# Pairing a minibinder with a β-strand of a DUF4288 protein

An exposed β-strand offers backbone hydrogen bonds, but water can satisfy these too, so a binder must also complement the mixture of nonpolar and polar side chains around it. That is the problem posed by this site on a DUF4288 domain-containing protein from Cytophagales.

Target sequence: MLYGVKNIYRFSVEGEPDKTLIDSNYEKNYQAFEESIMLVIADSFERAYEIAELKAKKAEDTYTNCYGQTVKYRFIDSIDCYSISENELEDGMELYSNIVSLSK

Starting minibinder, 77 residues: MSLEEIAEKFNREVDELLEEAPYKPTVEPGKIDIYSPDVVSVSMVDEALKLEKHREKLKELFLEALKELAKELLKRQ

The two are predicted to dock like this:
């Protein structure tokens, strides 16, 4: 069966910005959360969650942003799982259309 | 369309929106990732653009990508 698993990731920004790169978009102490829908072919909800967690952990990363700061992209949890059928697609399926940001 | 073609279309449309922004995003924006023939994801961080006018378009792209990917995966069952 086809499943949709909602994964939550967090971006954590570390380090002082390069002052020559700061612009009007810069925010001190920035963090963000990302909503991800992972579509998984599996034979049960339990198996879909297991696959989703494995793949989500592989997606974790660390990189440098436009300000020269270190960004850590980390998996938090899989918070929901739906089975998906052809009827649900025709009914205007909405797995979660809102994306949450916790920019402070 | 194949999973790869759907991913290229969505990721290109997101990149085009990012090029219109007056500044670069603080974190990497969302995209479609293909992990295997049976596992794909759609991820979106609308705050990465910091442009409220693009937020609704990003949500539309996200939902459309999910529908197209789900249709393609259901054909393969």
């Amino acid at each position: 069966m086809l499943y949709g698993v909602k994964n939550i990731y967090r971006f954590s920004v570390e380090g002082e910005p390069d002052k020559t790169l700061i612009d009007s978009n810069y925010e001190k102490n920035y963090q963000a959360f990302e909503e991800s829908i992972m579509l998984v072919i599996a034979d049960s909800f339990e198996r879909a969650y297991e696959i989703a967690e494995l793949k989500a952990k592989k997606a974790e990363d660390t990189y440098t942003n436009c300000y020269g700061q270190t960004v850590k992209y980390r998996f938090i949890d899989s918070i929901d799982c739906y089975s998906i059928s052809e009827n649900e697609l025709e009914d205007g399926m909405e797995l979660y259309s809102n994306i949450v940001s916790l920019s402070k | 369309m194949s999973l790869e073609e759907i991913a290229e279309k969505f990721n290109r449309e997101v990149d085009e929106l990012l090029e219109e922004a007056p500044y670069k995003p603080t974190v990497e924006p969302g995209k479609i990732d293909i992990y295997s023939p049976d596992v794909v994801s759609v991820s979106m961080v609308d705050e990465a653009l910091k442009l409220e006018k693009h937020r609704e378009k990003l949500k539309e792209l996200f939902l459309e990508a999910l529908k197209e990917l789900a249709k393609e995966l259901l054909k393969r069952q």

The binder's second strand pairs with the target backbone between Glu35 and Ile41. Its second helix covers target residues Leu2, Ile37, Leu39 and Leu89, while a loop approaches the target's Asn25, Tyr30 and Tyr67. All structures and outcomes here are predictions from a structural model, plausible but unverified by experiment. Each round makes replacements in the best design so far and is judged against it.

## Round 1: Y35F

Tyr35, in the binder's first strand, rests against target Met38 and Lys55. The Y35F variant is predicted to bind more tightly than the starting design and is carried forward. Phe35 keeps both contacts and adds target Ala59, while binder Lys31 gains a salt bridge to target Glu34. Removing the hydroxyl probably lets the ring settle into a largely nonpolar patch.

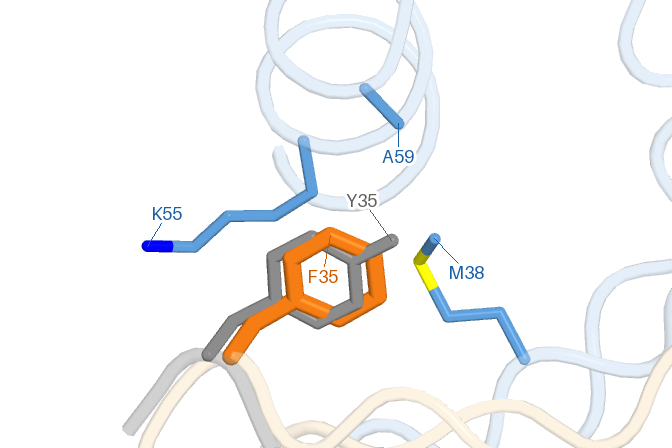
Y35F, with the old side chain in gray, the new one in orange, and target Met38, Lys55 and Ala59 in blue. Only one of the repeated predictions is pictured each time, with dashes for its possible hydrogen bonds; the text follows the consensus of the predictions, so the two can differ.

## Round 2: K24Q and L66K

Binder loop residue Lys24 grazes target Asn25 and Cys66, while Leu66, in the second helix, lies against target Ile37, Leu39 and Val100. With K24Q and L66K on the binder, predicted binding falls sharply, and the pair is discarded. Gln24 meets target Cys66, but Lys66 turns to target Tyr96. The pose shifts, and binder Lys31 and Phe62 lose interactions. A charge in a hydrophobic cluster is the likely cause, although neither replacement is tested alone.

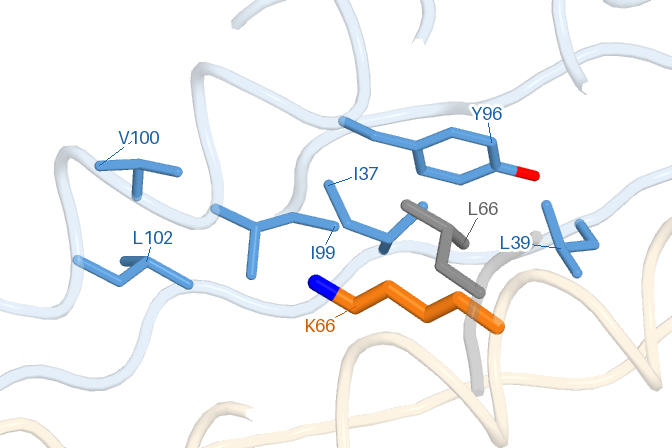
L66K near target Ile37, Leu39, Tyr96 and Val100.

## Round 3: L74T

Leu74, late in the binder's second helix, contacts target Leu2, Glu86 and Leu89. L74T makes for a weaker predicted binder, so leucine stays. Thr74 only brushes target Leu2, and binder Leu63 loses target Val100. The short, polar threonine probably covers too little of this surface, even with a new backbone hydrogen bond between binder Asp46 and target Phe33.

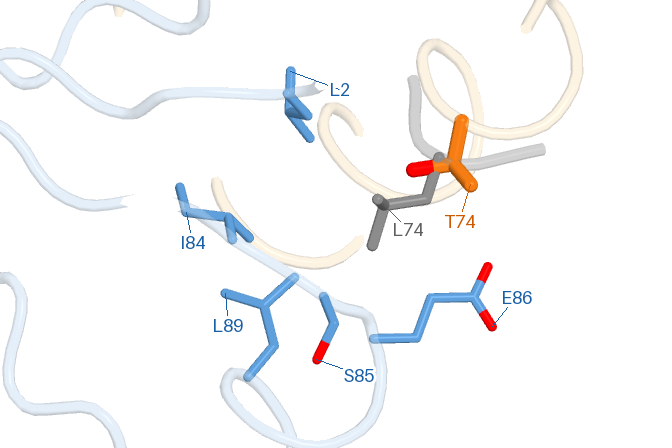
L74T near target Leu2, Glu86 and Leu89.

## Round 4: F35H

Binder Phe35 spans target Met38, Lys55 and Ala59. Incorporating F35H is expected to reduce affinity, and it is not kept. His35 holds the first two contacts but loses Ala59, while binder Tyr23 picks up target Asn25. The smaller, more polar ring seems to fill the patch less well.

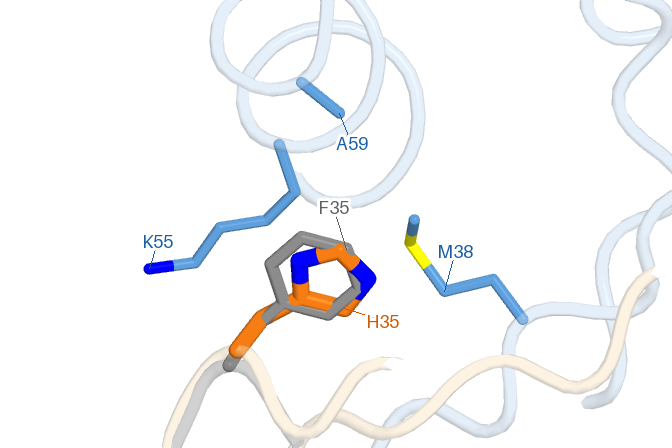
F35H beside target Met38, Lys55 and Ala59.

## Round 5: A70S

Ala70, in the binder's second helix, touches target Leu89. The A70S variant is predicted to bind about as tightly as the best design so far, which stands. Ser70 keeps the contact, suggesting room for a hydroxyl. Nearby, binder Leu69 gains target Leu39 as binder Leu74 loses target Glu86.

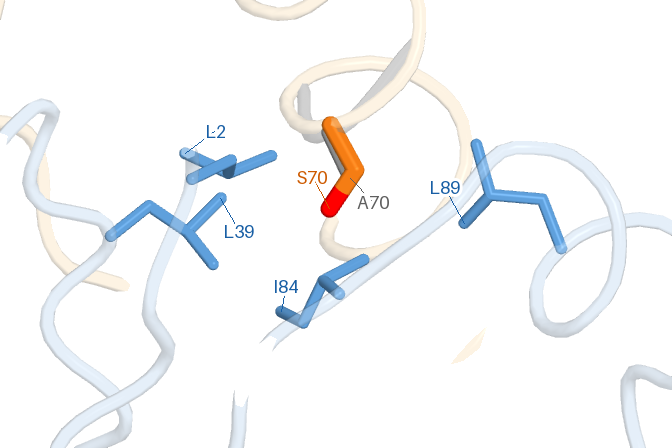
A70S among target Leu2, Leu39, Ile84 and Leu89.

## Round 6: K24N and D46I

Both positions lie in binder loops: Lys24 has only glancing contact with target Asn25 and Cys66, and Asp46 has no consistent partner. With K24N and D46I on the binder, predicted binding rises, and both join Y35F in the best design so far.

Asn24 hydrogen-bonds to target Glu27 and lies against target Tyr30. Along the same loop, Pro25 meets target Cys66, and Thr26 gains hydrogen bonds to target Tyr63 and Asn65, although binder Val27 loses Tyr30. Ile46 still finds no lasting partner. The contacts suggest that asparagine seats the loop better, but a contribution from D46I cannot be excluded.

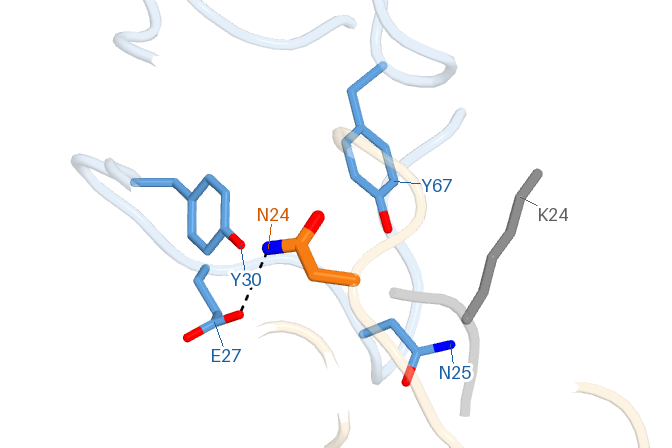
K24N near target Asn25, Glu27, Tyr30 and Tyr67, with the old binder superposed on the new pose.

## Round 7: M44I

Met44, in the binder's second strand, pairs with target Glu35 through the backbone. M44I makes for an essentially unchanged binder in the prediction and is not adopted. Ile44 preserves the hydrogen bond, and binder Leu74 adds target Ser85. A backbone interaction can presumably accept either of these strand-compatible residues.

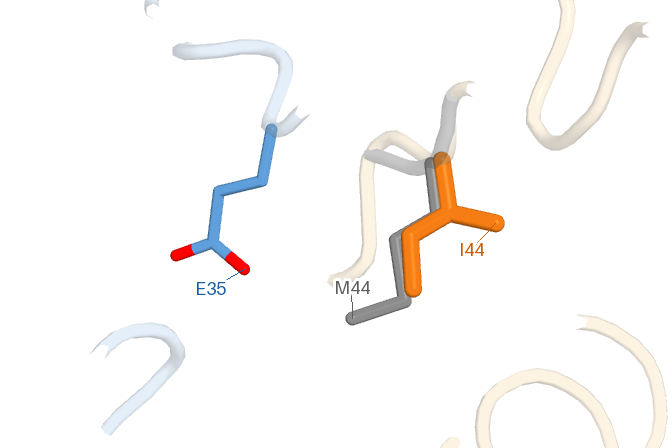
M44I opposite target Glu35.

## Round 8: L63F

Leu63, in the binder's second helix, leans on target Tyr96. Incorporating L63F is not expected to alter affinity appreciably, and leucine is retained. Phe63 gives up that contact and only skims target Met93, which suggests that this position contributes little.

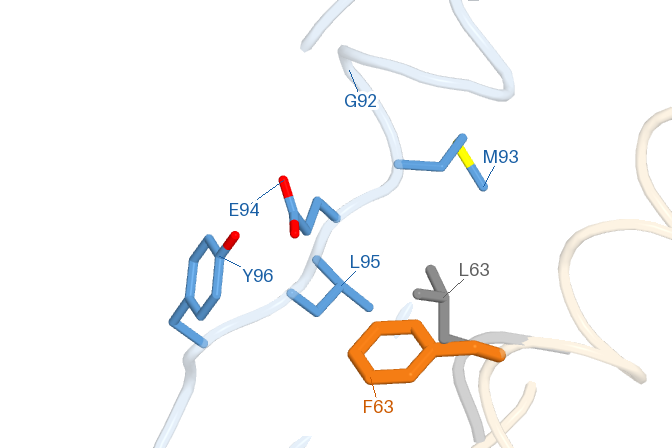
L63F near target Met93 and Tyr96.

## Round 9: V42F and K50R

Val42, in the binder's second strand, shares a backbone hydrogen bond with target Ile37, while loop residue Lys50 lightly touches target Asn25 and Glu27. The double variant is predicted to bind far less tightly than the best design so far and is rejected.

Phe42 keeps the pairing, adds a backbone hydrogen bond to target Ser36 and presses against target Ile37 and Leu39. Arg50 forms a salt bridge with target Glu27. However, binder Val40 and Ser43 lose their packing against target Leu39 and Ser36, and binder Lys31 loses its hydrogen bond to target Tyr73. The bulky ring may crowd the paired strands, but the contacts neither fully explain so large a loss nor separate the replacements.

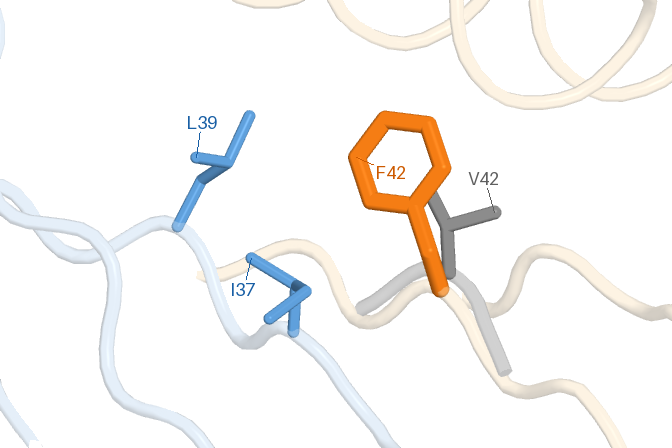
V42F beside target Ile37 and Leu39.

## Round 10: E47S and K67M

Binder loop residue Glu47 grazes target Phe33 and Lys104, and helical Lys67 skims target Leu89, Gly92 and Leu95. With E47S and K67M on the binder, predicted binding is about flat, and neither is kept. Ser47 remains peripheral, while Met67 reaches target Met93. Gains may be offset by losses, including the contact between binder Lys71 and target Leu89.

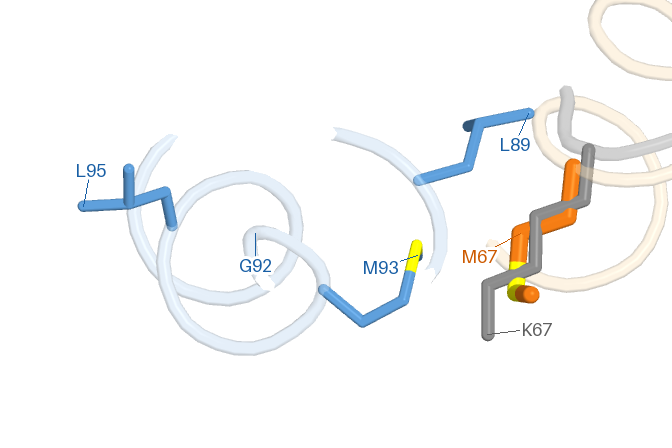
K67M near target Leu89, Gly92, Met93 and Leu95.

## Round 11: Y23H

Binder loop residue Tyr23 hydrogen-bonds through its backbone to target Asn25. Y23H makes for a binder of similar predicted strength, so tyrosine stays. His23 makes the same bond, which probably explains why exchanging these rings matters little.

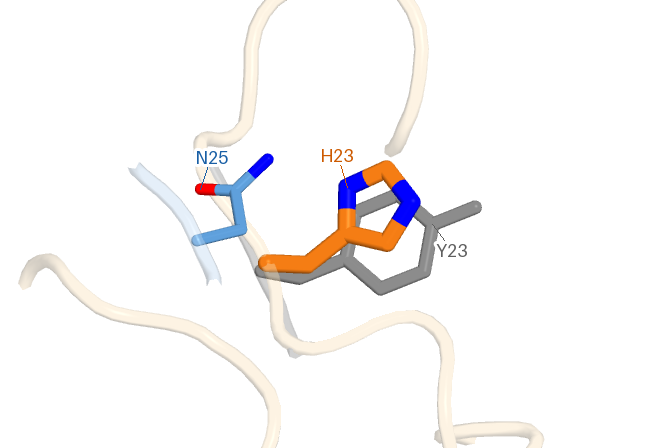
Y23H beside target Asn25.

## Round 12: A70V

Binder Ala70 presents its methyl group to target Leu89. Incorporating A70V is expected to leave affinity about the same, and it is not adopted. Val70 additionally reaches target Leu39, Ile84 and Met93. Valine's poorer helix propensity may cancel the extra burial; as with serine, a modest change here appears tolerated.

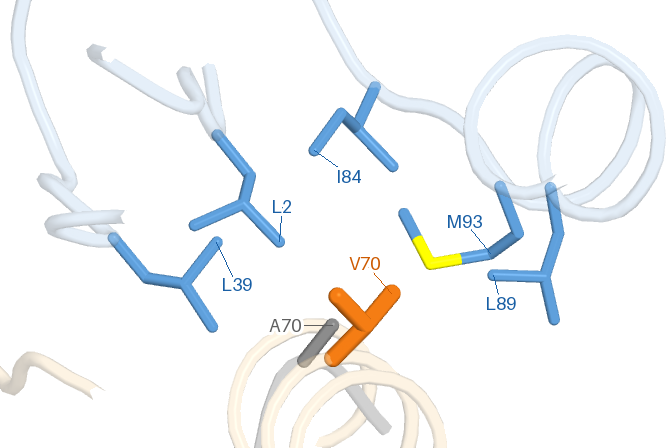
A70V among target Leu39, Ile84, Leu89 and Met93.

## Round 13: V45I

Val45, just past the binder's second strand, contacts target Glu34. The V45I variant is modelled to bind about as tightly as the best design so far and is set aside. Ile45 keeps that contact and extends to target Phe11, but the added methyl group apparently buries too little to matter.

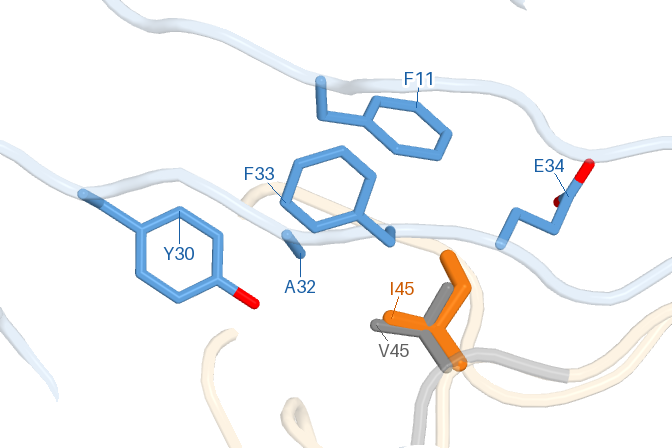
V45I near target Phe11 and Glu34.

## Round 14: E47D and K71G

Binder Glu47 sits at the fringe of target Phe33 and Lys104, while Lys71, in the second helix, lies against target Leu89. With E47D and K71G on the binder, computed binding holds roughly level, and neither is carried forward. Asp47 only brushes target Tyr30, and Gly71 keeps little contact with Leu89. Neither original side chain seems essential.

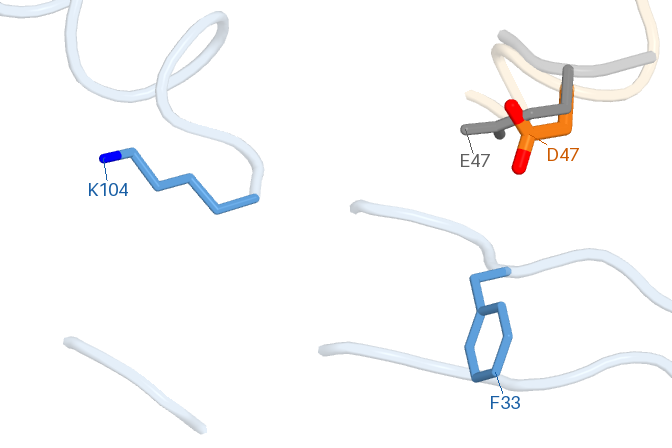
E47D near target Phe33 and Lys104.

## Round 15: Y23F and F35L

Binder Tyr23 makes a backbone hydrogen bond to target Asn25, and binder Phe35 covers target Met38, Lys55 and Ala59. Together, Y23F and F35L make for a weaker predicted binder and are dropped. Phe23 loses the hydrogen bond, Leu35 misses Ala59, and binder Lys31 and Val40 also lose interactions. A poorer fit at position 35 would agree with the tyrosine and histidine results, though Y23F may share responsibility.

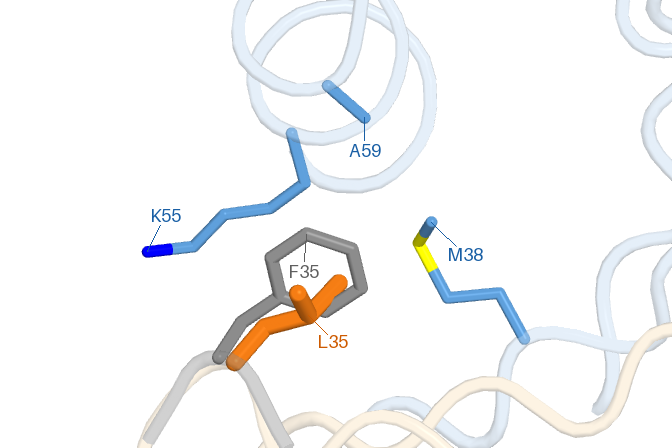
F35L beside target Met38, Lys55 and Ala59.

## Round 16: D38W and A70N

Asp38, in the loop before the binder's second strand, touches target Ile41 and pairs with its backbone, while binder Ala70 contacts target Leu89. Incorporating D38W and A70N is predicted to reduce affinity greatly, and both are rejected. The variant cannot be placed reliably on the target, so its contacts offer no explanation. Tryptophan might distort the entry to the strand, or asparagine might put an unsatisfied amide among nonpolar residues.

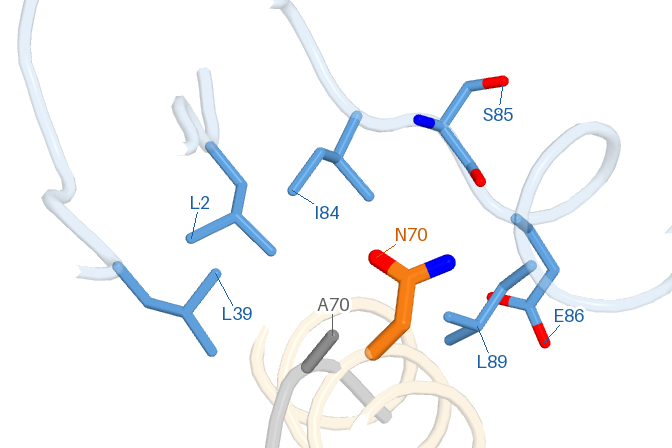
A70N near target Leu2, Leu39, Ile84 and Leu89, with the variant superposed on the earlier design's pose.

## Round 17: T26V

Binder loop residue Thr26 nestles against target Tyr30, Asn65 and Val71, hydrogen-bonding to Asn65 and, through its backbone, to target Tyr63. The T26V variant is predicted to bind less tightly than the best design so far, so threonine stays. Val26 keeps the backbone bond and trades Val71 for target Tyr67, but loses the hydrogen bond to Asn65. Because the two side chains are similar in shape, the missing hydroxyl is the likely cause.

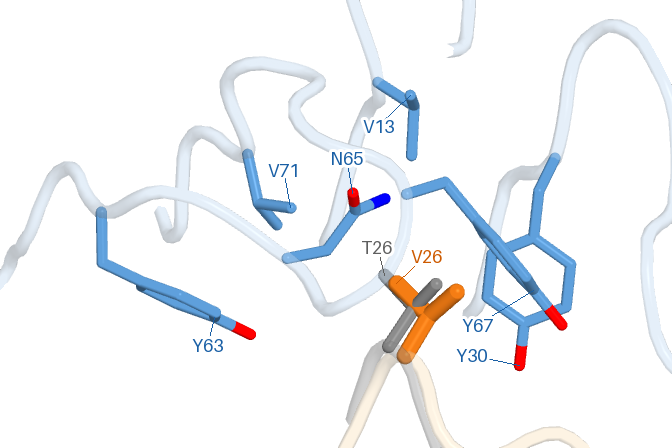
T26V among target Tyr30, Tyr63, Asn65, Tyr67 and Val71.

## Round 18: N24F and K50E

Binder Asn24 hydrogen-bonds to target Glu27 and contacts target Tyr30, while binder Lys50 lies loosely beside target Asn25 and Glu27. With N24F and K50E on the binder, predicted binding drops, and the pair is not kept. Phe24 finds no stable partner, and Glu50 brings a like charge close to Glu27. Both the lost hydrogen bond and the repulsion may contribute, despite new contacts from binder Ile46 to target Phe33 and Ser103.

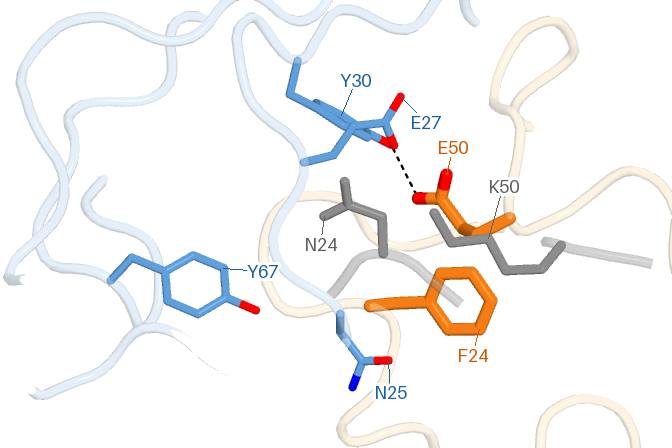
N24F and K50E near target Asn25, Glu27, Tyr30 and Tyr67.

## The design with K24N, Y35F and D46I

The best design overall combines the replacements from rounds 1 and 6. It has a confidently modelled interface and is predicted to bind more tightly than the starting design.

Final sequence: MSLEEIAEKFNREVDELLEEAPYNPTVEPGKIDIFSPDVVSVSMVIEALKLEKHREKLKELFLEALKELAKELLKRQ

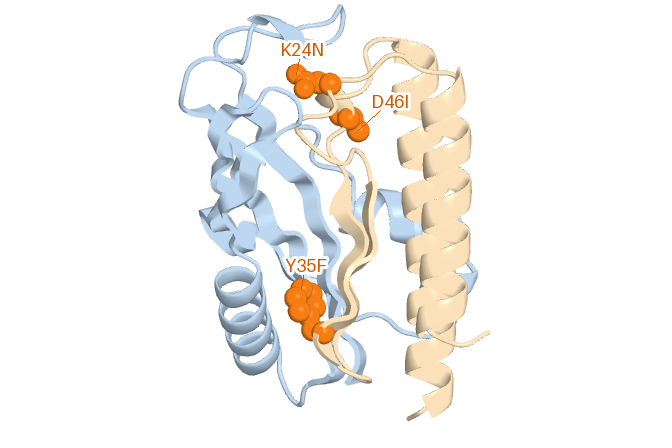
The final complex, with the target in pale blue, the binder in pale orange and the side chains changed by K24N, Y35F and D46I as orange spheres.

## What this target wants from a binder

The predictions favor backbone pairing from binder positions 38, 40, 42 and 44 to target Ile41, Leu39, Ile37 and Glu35, flanked by well-fitted hydrophobic side chains. At binder position 35 they favor phenylalanine, the only residue tried that reaches target Ala59. On the second helix they favor leucine at 74, over target Leu2 and Leu89, and probably at 66, over target Ile37 and Leu39.

In the binder loop, they favor small hydrogen-bonding side chains: Thr26 for target Asn65, and Asn24, introduced together with Ile46, for target Glu27. Binder positions 44, 45, 47, 63, 67 and 71 tolerate the replacements tried, and extra contacts from Ile45 or Val70 bring no predicted gain.

The predictions disfavor smaller, more polar residues at binder positions 35 and 74, and loss of the hydroxyl at 26. On the less certain evidence of paired replacements, they also argue against a charge at 66, bulky aromatics at 24, 38 or 42, asparagine at 70, and an acidic residue at 50 beside target Glu27.